Scientist: The target is a bifunctional nuclease family protein from an Elusimicrobiota bacterium: MAVETRIYSLANVGGQAVLVLEEVNGPRLLPVWIGLYEGGSIGMALAGQKFPRPLTHDLLLDALEKLGATLDKVVITELKDSTFFAEVHLARPVGPLVLDARPSDSIALAVRRNRPIFVAEAVFEACPPLLKPISDEEVEDFKKKLDTMTPEDFFRDLKKKGDAPGDSGSDAP

The starting design is a 68-residue minibinder: FEEELREYQARERSYGRQFYIILEYLQNNPGISEEERQAKKDEFFITLEKLRHVRLLIPLMKMVMAAQ

Predicted starting complex, target first:
């Protein structure tokens, strides 16, 4: 069983790139530790940056397409011994082809062609739980409340949700 | 690296307090212009985005430290 995800964030932490994927229809995040170069390639694709010469991931897609294959999807299939495994699924007239790939490379291709990124359920289960820190729904709820209520009403709602107003370490609204 | 984590944890606390400071300002200054009021609401949501970012990075930093 695999769930659809999308890129939530790309960050540099401790000198390493970390690509964070989010469930499209759920609260889970998956951190995937990748190389800085591969992170740069993904970051450039996300920004829509264009270059006079094709980057390696662009060249690979061009070669695959000229040979009659098109990118269908990518799947992060397994976490084993701290290593993520991924598949690149290609559609061809003569039948589908699946390539073994690093998650970083597979995602770099998927971003360039706007193709879905899937994560096997077992991969989420193998990782320590990581959840969206403040959901998009919560952000919209705050926006609505600020447009319609006084500051006193807003403080009252924060207390009802069990958040202590106040000091360090508590979840904010 | 531990110092960087402490800095992010302090930012988390600071951004949490900023919500209440902004709301208290709006309550205590009812005579401000609509433009000023909207600017403070915008500041609130900028603070919220900073908080989301910091709350993502803190556990990621802890994961790196635990792998050391």
């Amino acid at each position: 069983m695999a769930v659809e995800t999308r890129i939530y964030s790309l960050a540099n932490v401790g000198g390493q790139a970390v690509l964070v994927l989010e469930e499209v229809n759920g609260p889970r995040l998956l951190p995937v530790w990748i190389g800085l170069y591969e992170g740069g390639s993904i970051g450039m694709a996300l920004a829509g940056q264009k270059f006079p010469r094709p980057l390696t991931h662009d060249l690979l897609l061009d070669a695959l397409e000229k040979l009659g294959a098109t990118l269908d999807k990518v799947v992060i299939t397994e976490l084993k011994d701290s290593t993520f495994f991924a598949e690149v699924h290609l559609a061809r007239p003569v039948g589908p082809l699946v390539l073994d790939a690093r998650p970083s490379d597979s995602i770099a291709l998927a971003v360039r062609r706007n193709r879905p990124i899937f994560v096997a359920e077992a991969v989420f289960e193998a990782c320590p739980p990581l959840l969206k820190p403040i959901s998009d729904e919560e952000v919209e709820d705050f926006k609505k409340k600020l447009d319609t209520m006084t500051p006193e009403d807003f403080f009252r709602d924060l207390k009802k949700k069990g958040d202590a107003p106040g000091d360090s370490g508590s979840d904010a609204p | 690296f531990e110092e960087e984590l402490r800095e992010y944890q302090a930012r988390e606390r600071s951004y949490g307090r900023q919500f209440y400071i902004i709301l208290e300002y709006l309550q205590n200054n009812p005579g401000i212009s609509e433009e000023e009021r909207q600017a403070k609401k915008d500041e609130f949501f900028i603070t919220l985005e900073k908080l989301r970012h910091v709350r993502l990075l803190i556990p990621l930093m802890k994961m790196v430290m635990a792998a050391q």

Where do they meet?

Colleague: The binder's second helix runs from target strands around V13, V20 and W33, past the I134 loop, to a helical region bearing L146, F154 and F155, which its first helix also reaches. Every structure and binding effect here is computed, not measured.

Scientist: Would the L26M variant be preferred over the starting design?

Colleague: No, neither is predicted to bind better. In the first helix, leucine has no steady target contact, and methionine only grazes target L146 and D147. Leucine stays.

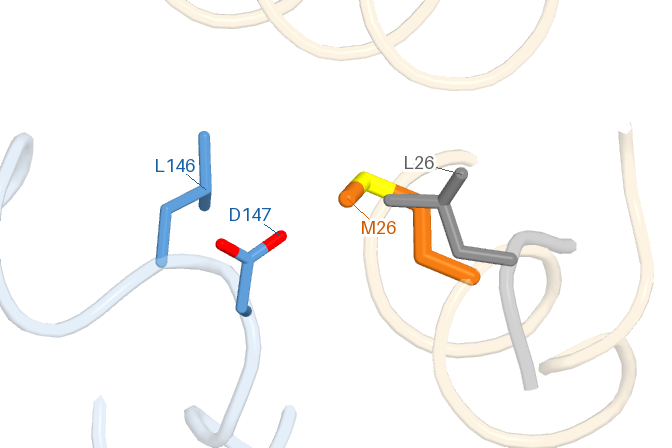
L26M is overlaid near target L146 and D147, with the old side chain gray, the new orange and target residues blue. In every panel, a dashed line is a polar contact in that particular model; only those that persist from model to model count as bonds in the text.

Scientist: What does L51R do to affinity?

Colleague: It lowers predicted affinity. This second-helix leucine rests against target I134, and the variant cannot be placed reliably. A charged group probably suits that hydrophobic contact poorly.

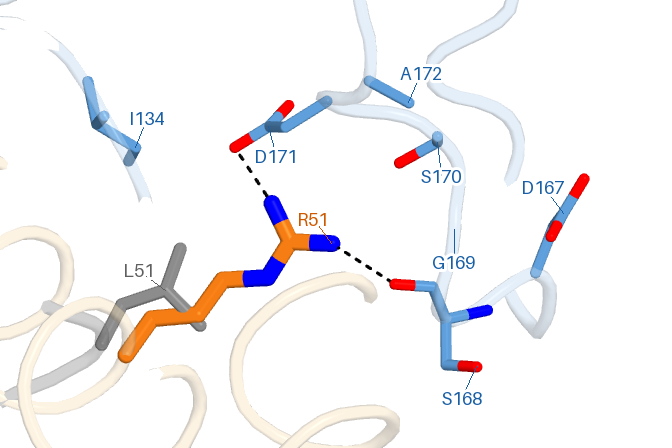
L51R is shown with target I134 and D167 through A172.

Scientist: How does binding shift, if at all, with F44L?

Colleague: Downward, in the prediction. Binder F44, in the second helix, lies against target L146 and F154. With leucine the pose is uncertain; perhaps the smaller side chain cannot span them.

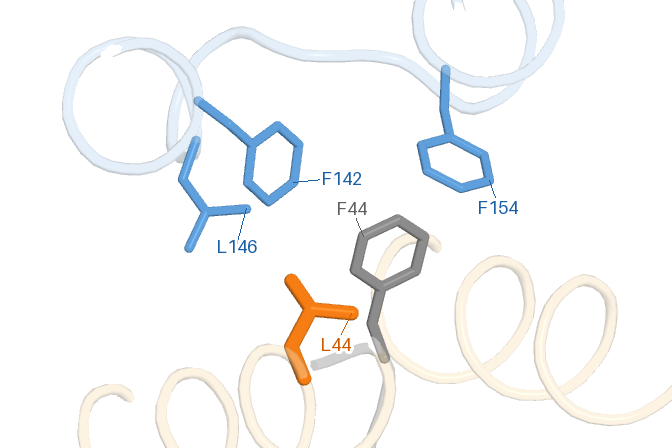
F44L is shown with target F142, L146 and F154.

Scientist: Does F45S with R52P outperform the working design?

Colleague: No, it is predicted to underperform, with no dependable pose. Binder F45 covers target F142, K143 and L146, while R52 hydrogen-bonds to the target's I134 backbone and salt-bridges D136. Serine removes hydrophobic bulk and proline can break a helix, so either could be responsible.

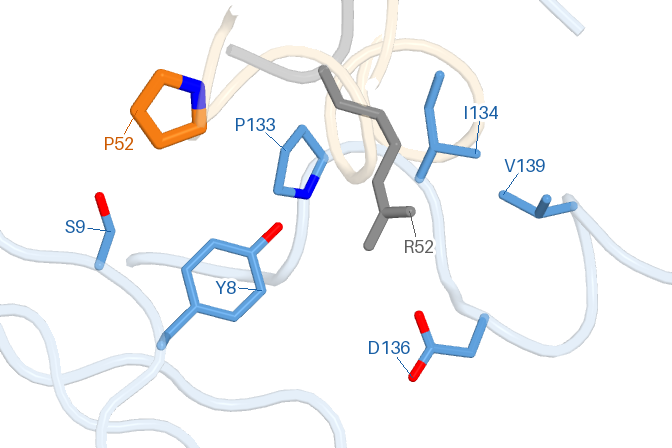
R52P is laid onto the earlier pose near target I134, D136 and V139.

Scientist: Give a verdict on Q27F with L60Q: tighter, looser or the same?

Colleague: Looser, as modelled, and the placement is unclear. Binder Q27 only brushes target P151, but L60 nestles among target V13, V18, P31 and W33. I suspect the polar glutamine in that patch, though the changes aren't separated.

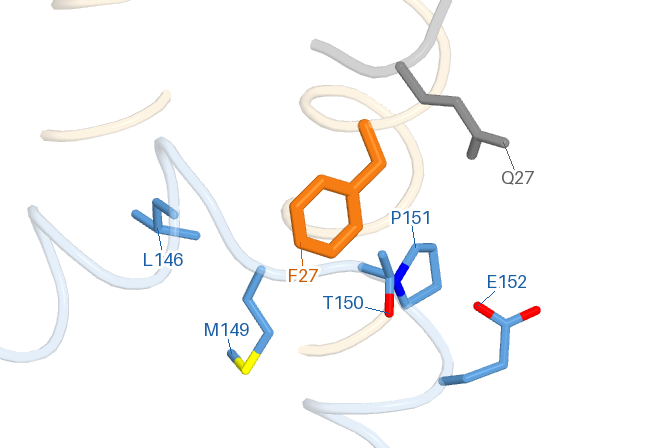
Q27F is shown with target M149, T150 and P151.

Scientist: Would Y8F with G16L be preferred?

Colleague: Yes, it is predicted to bind better, and becomes the working design. Neither original first-helix residue has a steady contact. Now F8 skims target V13, L16 meets target F155, and binder E4 gains a hydrogen bond to the target's G14 backbone. Leucine adds hydrophobic surface and favors helices more than glycine, but either change may contribute.

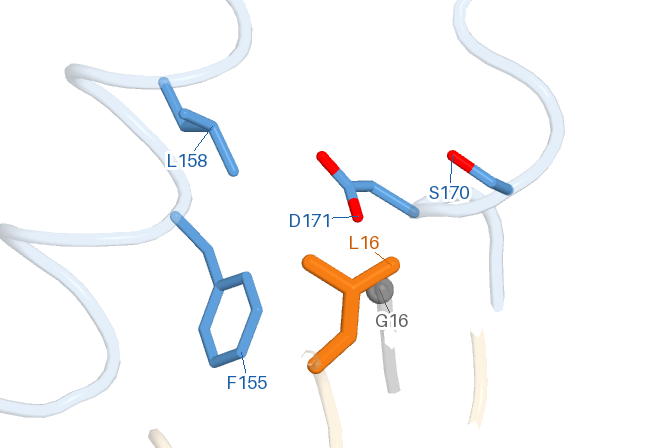
G16L is shown with target F155 and L158.

Scientist: What does E24M do to affinity?

Colleague: Nothing meaningful; predicted affinity holds steady. Methionine in the first helix settles against target P151, which glutamate hardly reaches, while binder L56 loses target L130. Glutamate stays.

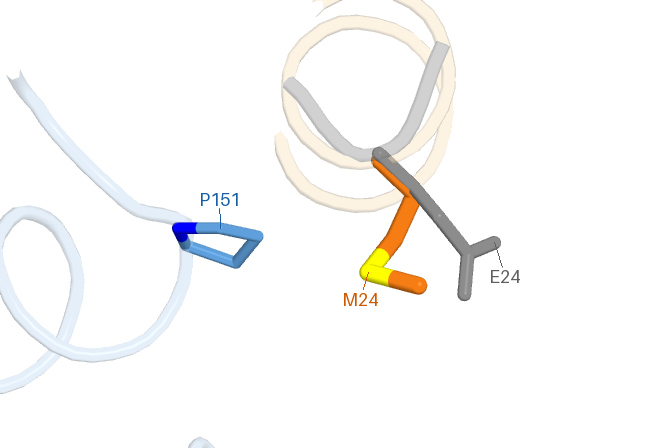
E24M is shown with target P151.

Scientist: How does binding shift with E24L and L48A?

Colleague: Sharply downward, by prediction, leaving no trustworthy pose. Binder E24 is marginal at target P151, whereas L48, in the second helix, presses on target V139. Alanine may leave a cavity, though the pair cannot establish that.

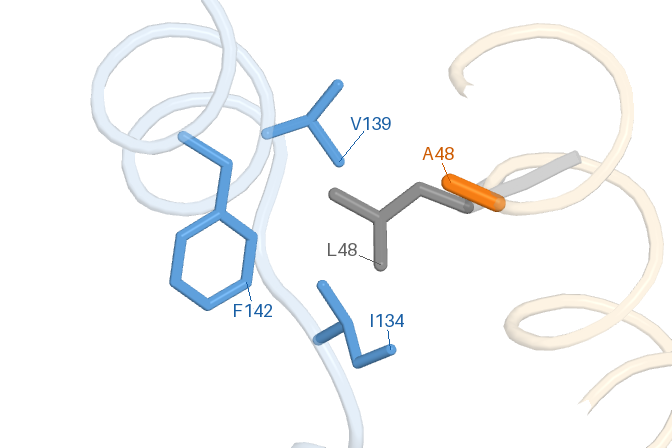
L48A is shown with target I134, V139 and F142.

Scientist: Does F19I outperform the working design?

Colleague: Yes, its computed binding is better, so it is carried forward. Both side chains reach target F154 from the first helix, and binder L23 gains target M149. The smaller isoleucine may let its neighbors fit more closely.

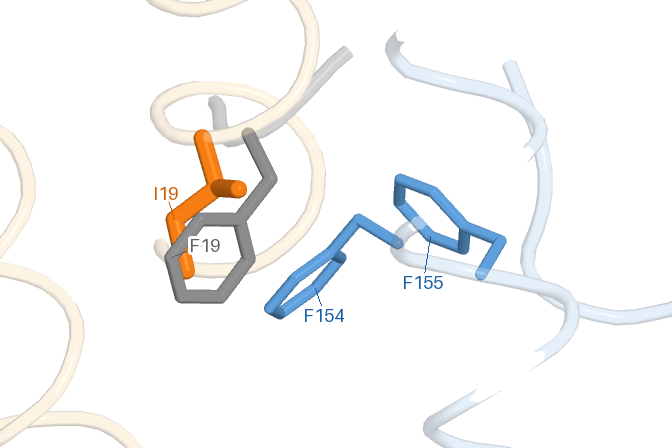
F19I is shown with target F154 and F155.

Scientist: Your verdict on K41L?

Colleague: Much looser, the prediction says. Leucine keeps this second-helix position against target L146 but loses the salt bridge to D147, and binder L23 and F44 both lose target M149. The charge pairing appears important.

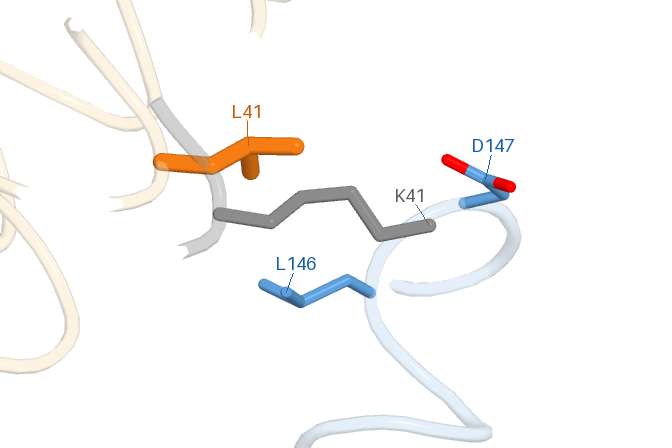
K41L is shown with target L146 and D147.

Scientist: Would F44N with R55H be preferred?

Colleague: No, the working design is expected to bind far better. There, F44 contacts target L146, M149 and F154, and R55 lies along target P133 and L158. The variant has no convincing placement. Either shorter replacement could lose packing, and a cost at binder position 44 would agree with F44L.

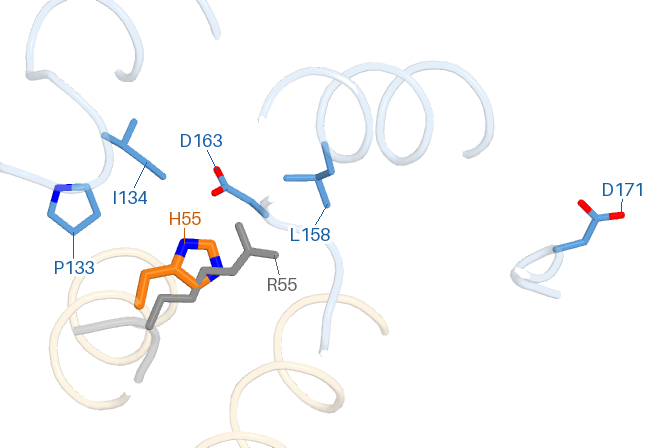
R55H is shown with target P133, L158 and D171.

Scientist: What do Q27T and M61L do to affinity?

Colleague: Modelled affinity holds steady, so neither is kept. Binder Q27 rests on target T150, which threonine merely grazes. In the second helix, leucine retains methionine's contact with target V13 but not G14.

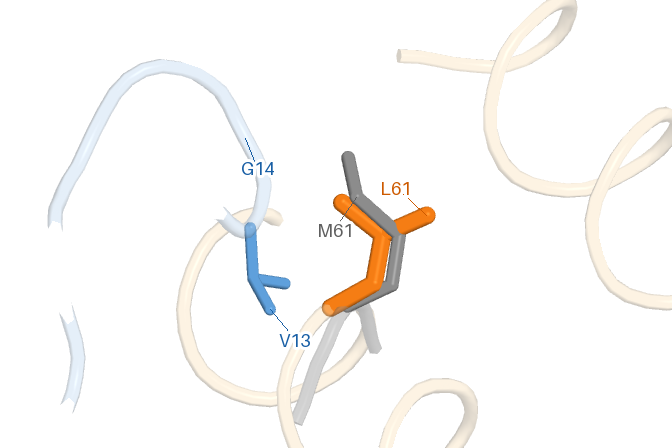
M61L is shown with target V13 and G14.

Scientist: How does binding shift with L16W?

Colleague: It shows no real predicted shift, so leucine stays. Leucine touches target F155 and D171; tryptophan spreads over F154, F155, L158 and P165. However, other binder residues lose contacts with target M149 and F154, possibly cancelling the gain.

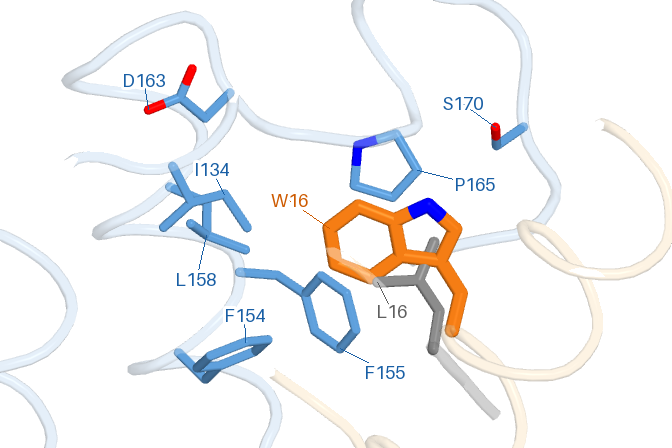
L16W is shown with target F154, F155, L158 and P165.

Scientist: Does L56F outperform the working design?

Colleague: No, it is predicted to underperform badly. This second-helix leucine fits among target Y8, V20 and L130. With phenylalanine the pose is unresolved, suggesting the rigid ring is too bulky there.

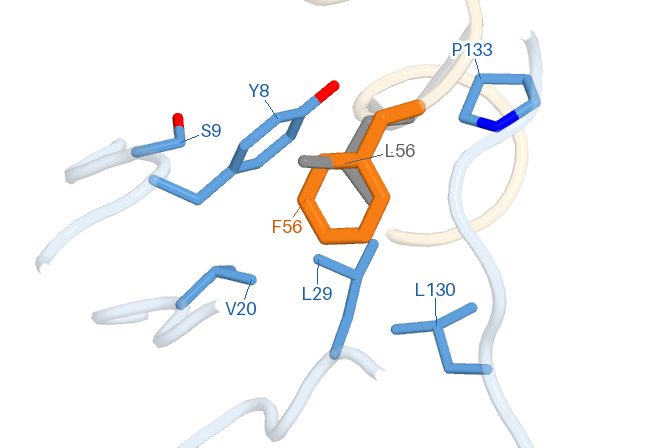
L56F is shown with target Y8, V20 and L130.

Scientist: Tighter, looser or the same for E24Y with F45D?

Colleague: Far looser, as computed, with no reliable arrangement. Binder E24 scarcely meets target P151, while F45 lies on target F142, K143 and L146. Aspartate would put a charge against largely nonpolar surface, a plausible cause, although tyrosine could contribute.

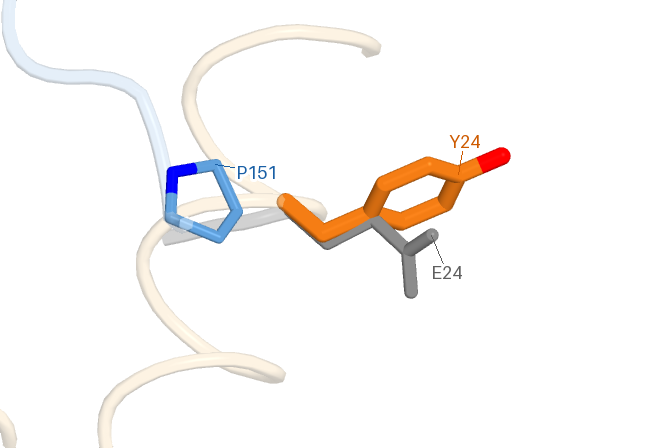
E24Y is laid onto the earlier pose beside target P151.

Scientist: Would F1D with I19F be preferred?

Colleague: No, the working design is predicted to bind better. At the binder's N-terminus, aspartate loses phenylalanine's contact with target G14. Binder position 19 still meets target F154, but L23 and F44 lose target M149. Undoing F19I probably explains at least part of this.

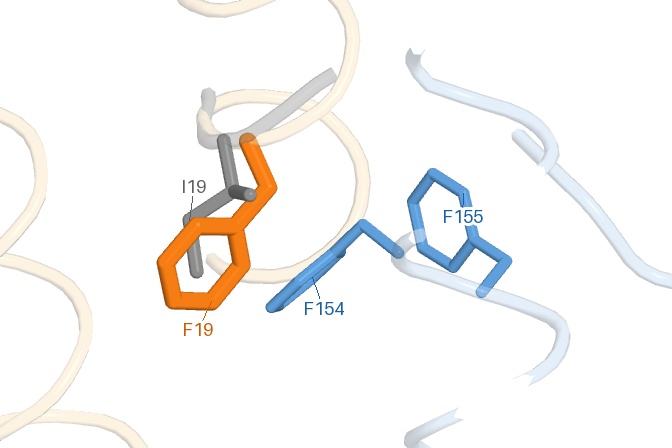
I19F is shown with target F154 and F155.

Scientist: What does P59I do to affinity?

Colleague: It raises predicted affinity and is kept. In the working design, proline has no steady target contact. Isoleucine lightly touches target L130 and P133, and binder L56 gains target P133, although binder R52 nears the like-charged target K132. Removing proline may steady the second helix.

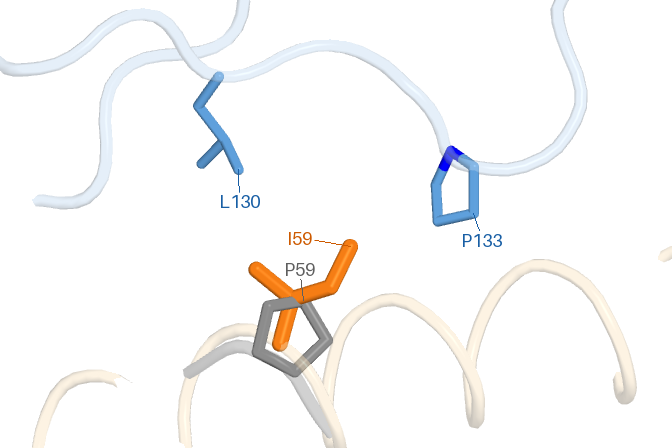
P59I is shown with target L130 and P133.

Scientist: How does binding shift with I21F and H53E?

Colleague: Predicted binding stays about level, so neither is adopted. Position 21, in the first helix, has no steady target contact either way. Glutamate loses binder H53's hydrogen bond to target S9, which may therefore matter little.

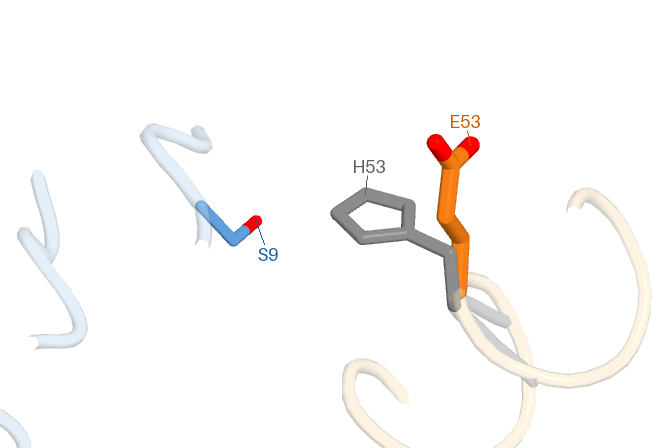
H53E is shown with target S9.

Scientist: Which design is best overall?

Colleague: The one carrying Y8F, G16L, F19I and P59I, with a confidently modelled interface and far better predicted binding than the start: FEEELREFQARERSYLRQIYIILEYLQNNPGISEEERQAKKDEFFITLEKLRHVRLLIILMKMVMAAQ

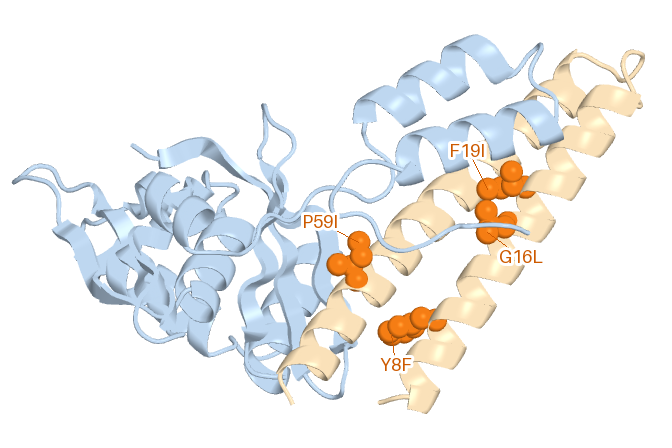
The final complex shows the target pale blue, the binder pale orange and the changed side chains as orange spheres.

Scientist: So what does this target want from a binder?

Colleague: The predictions favor a closely fitted hydrophobic face on the second helix: aromatic F44 against target L146 and F154, L51 against target I134, and L56 against target Y8 and V20. They also favor positive K41 beside target D147. Binder F45, L48 and L60 appear to need their hydrophobic bulk, and R52 its polar contacts, though that evidence comes from paired changes.

Isoleucine is favored at binder positions 19 and 59, and leucine or tryptophan serves at 16, against target F155. The predictions argue against proline within the second helix, charged or smaller residues on its hydrophobic face, phenylalanine at 56, and losing the salt bridge at 41.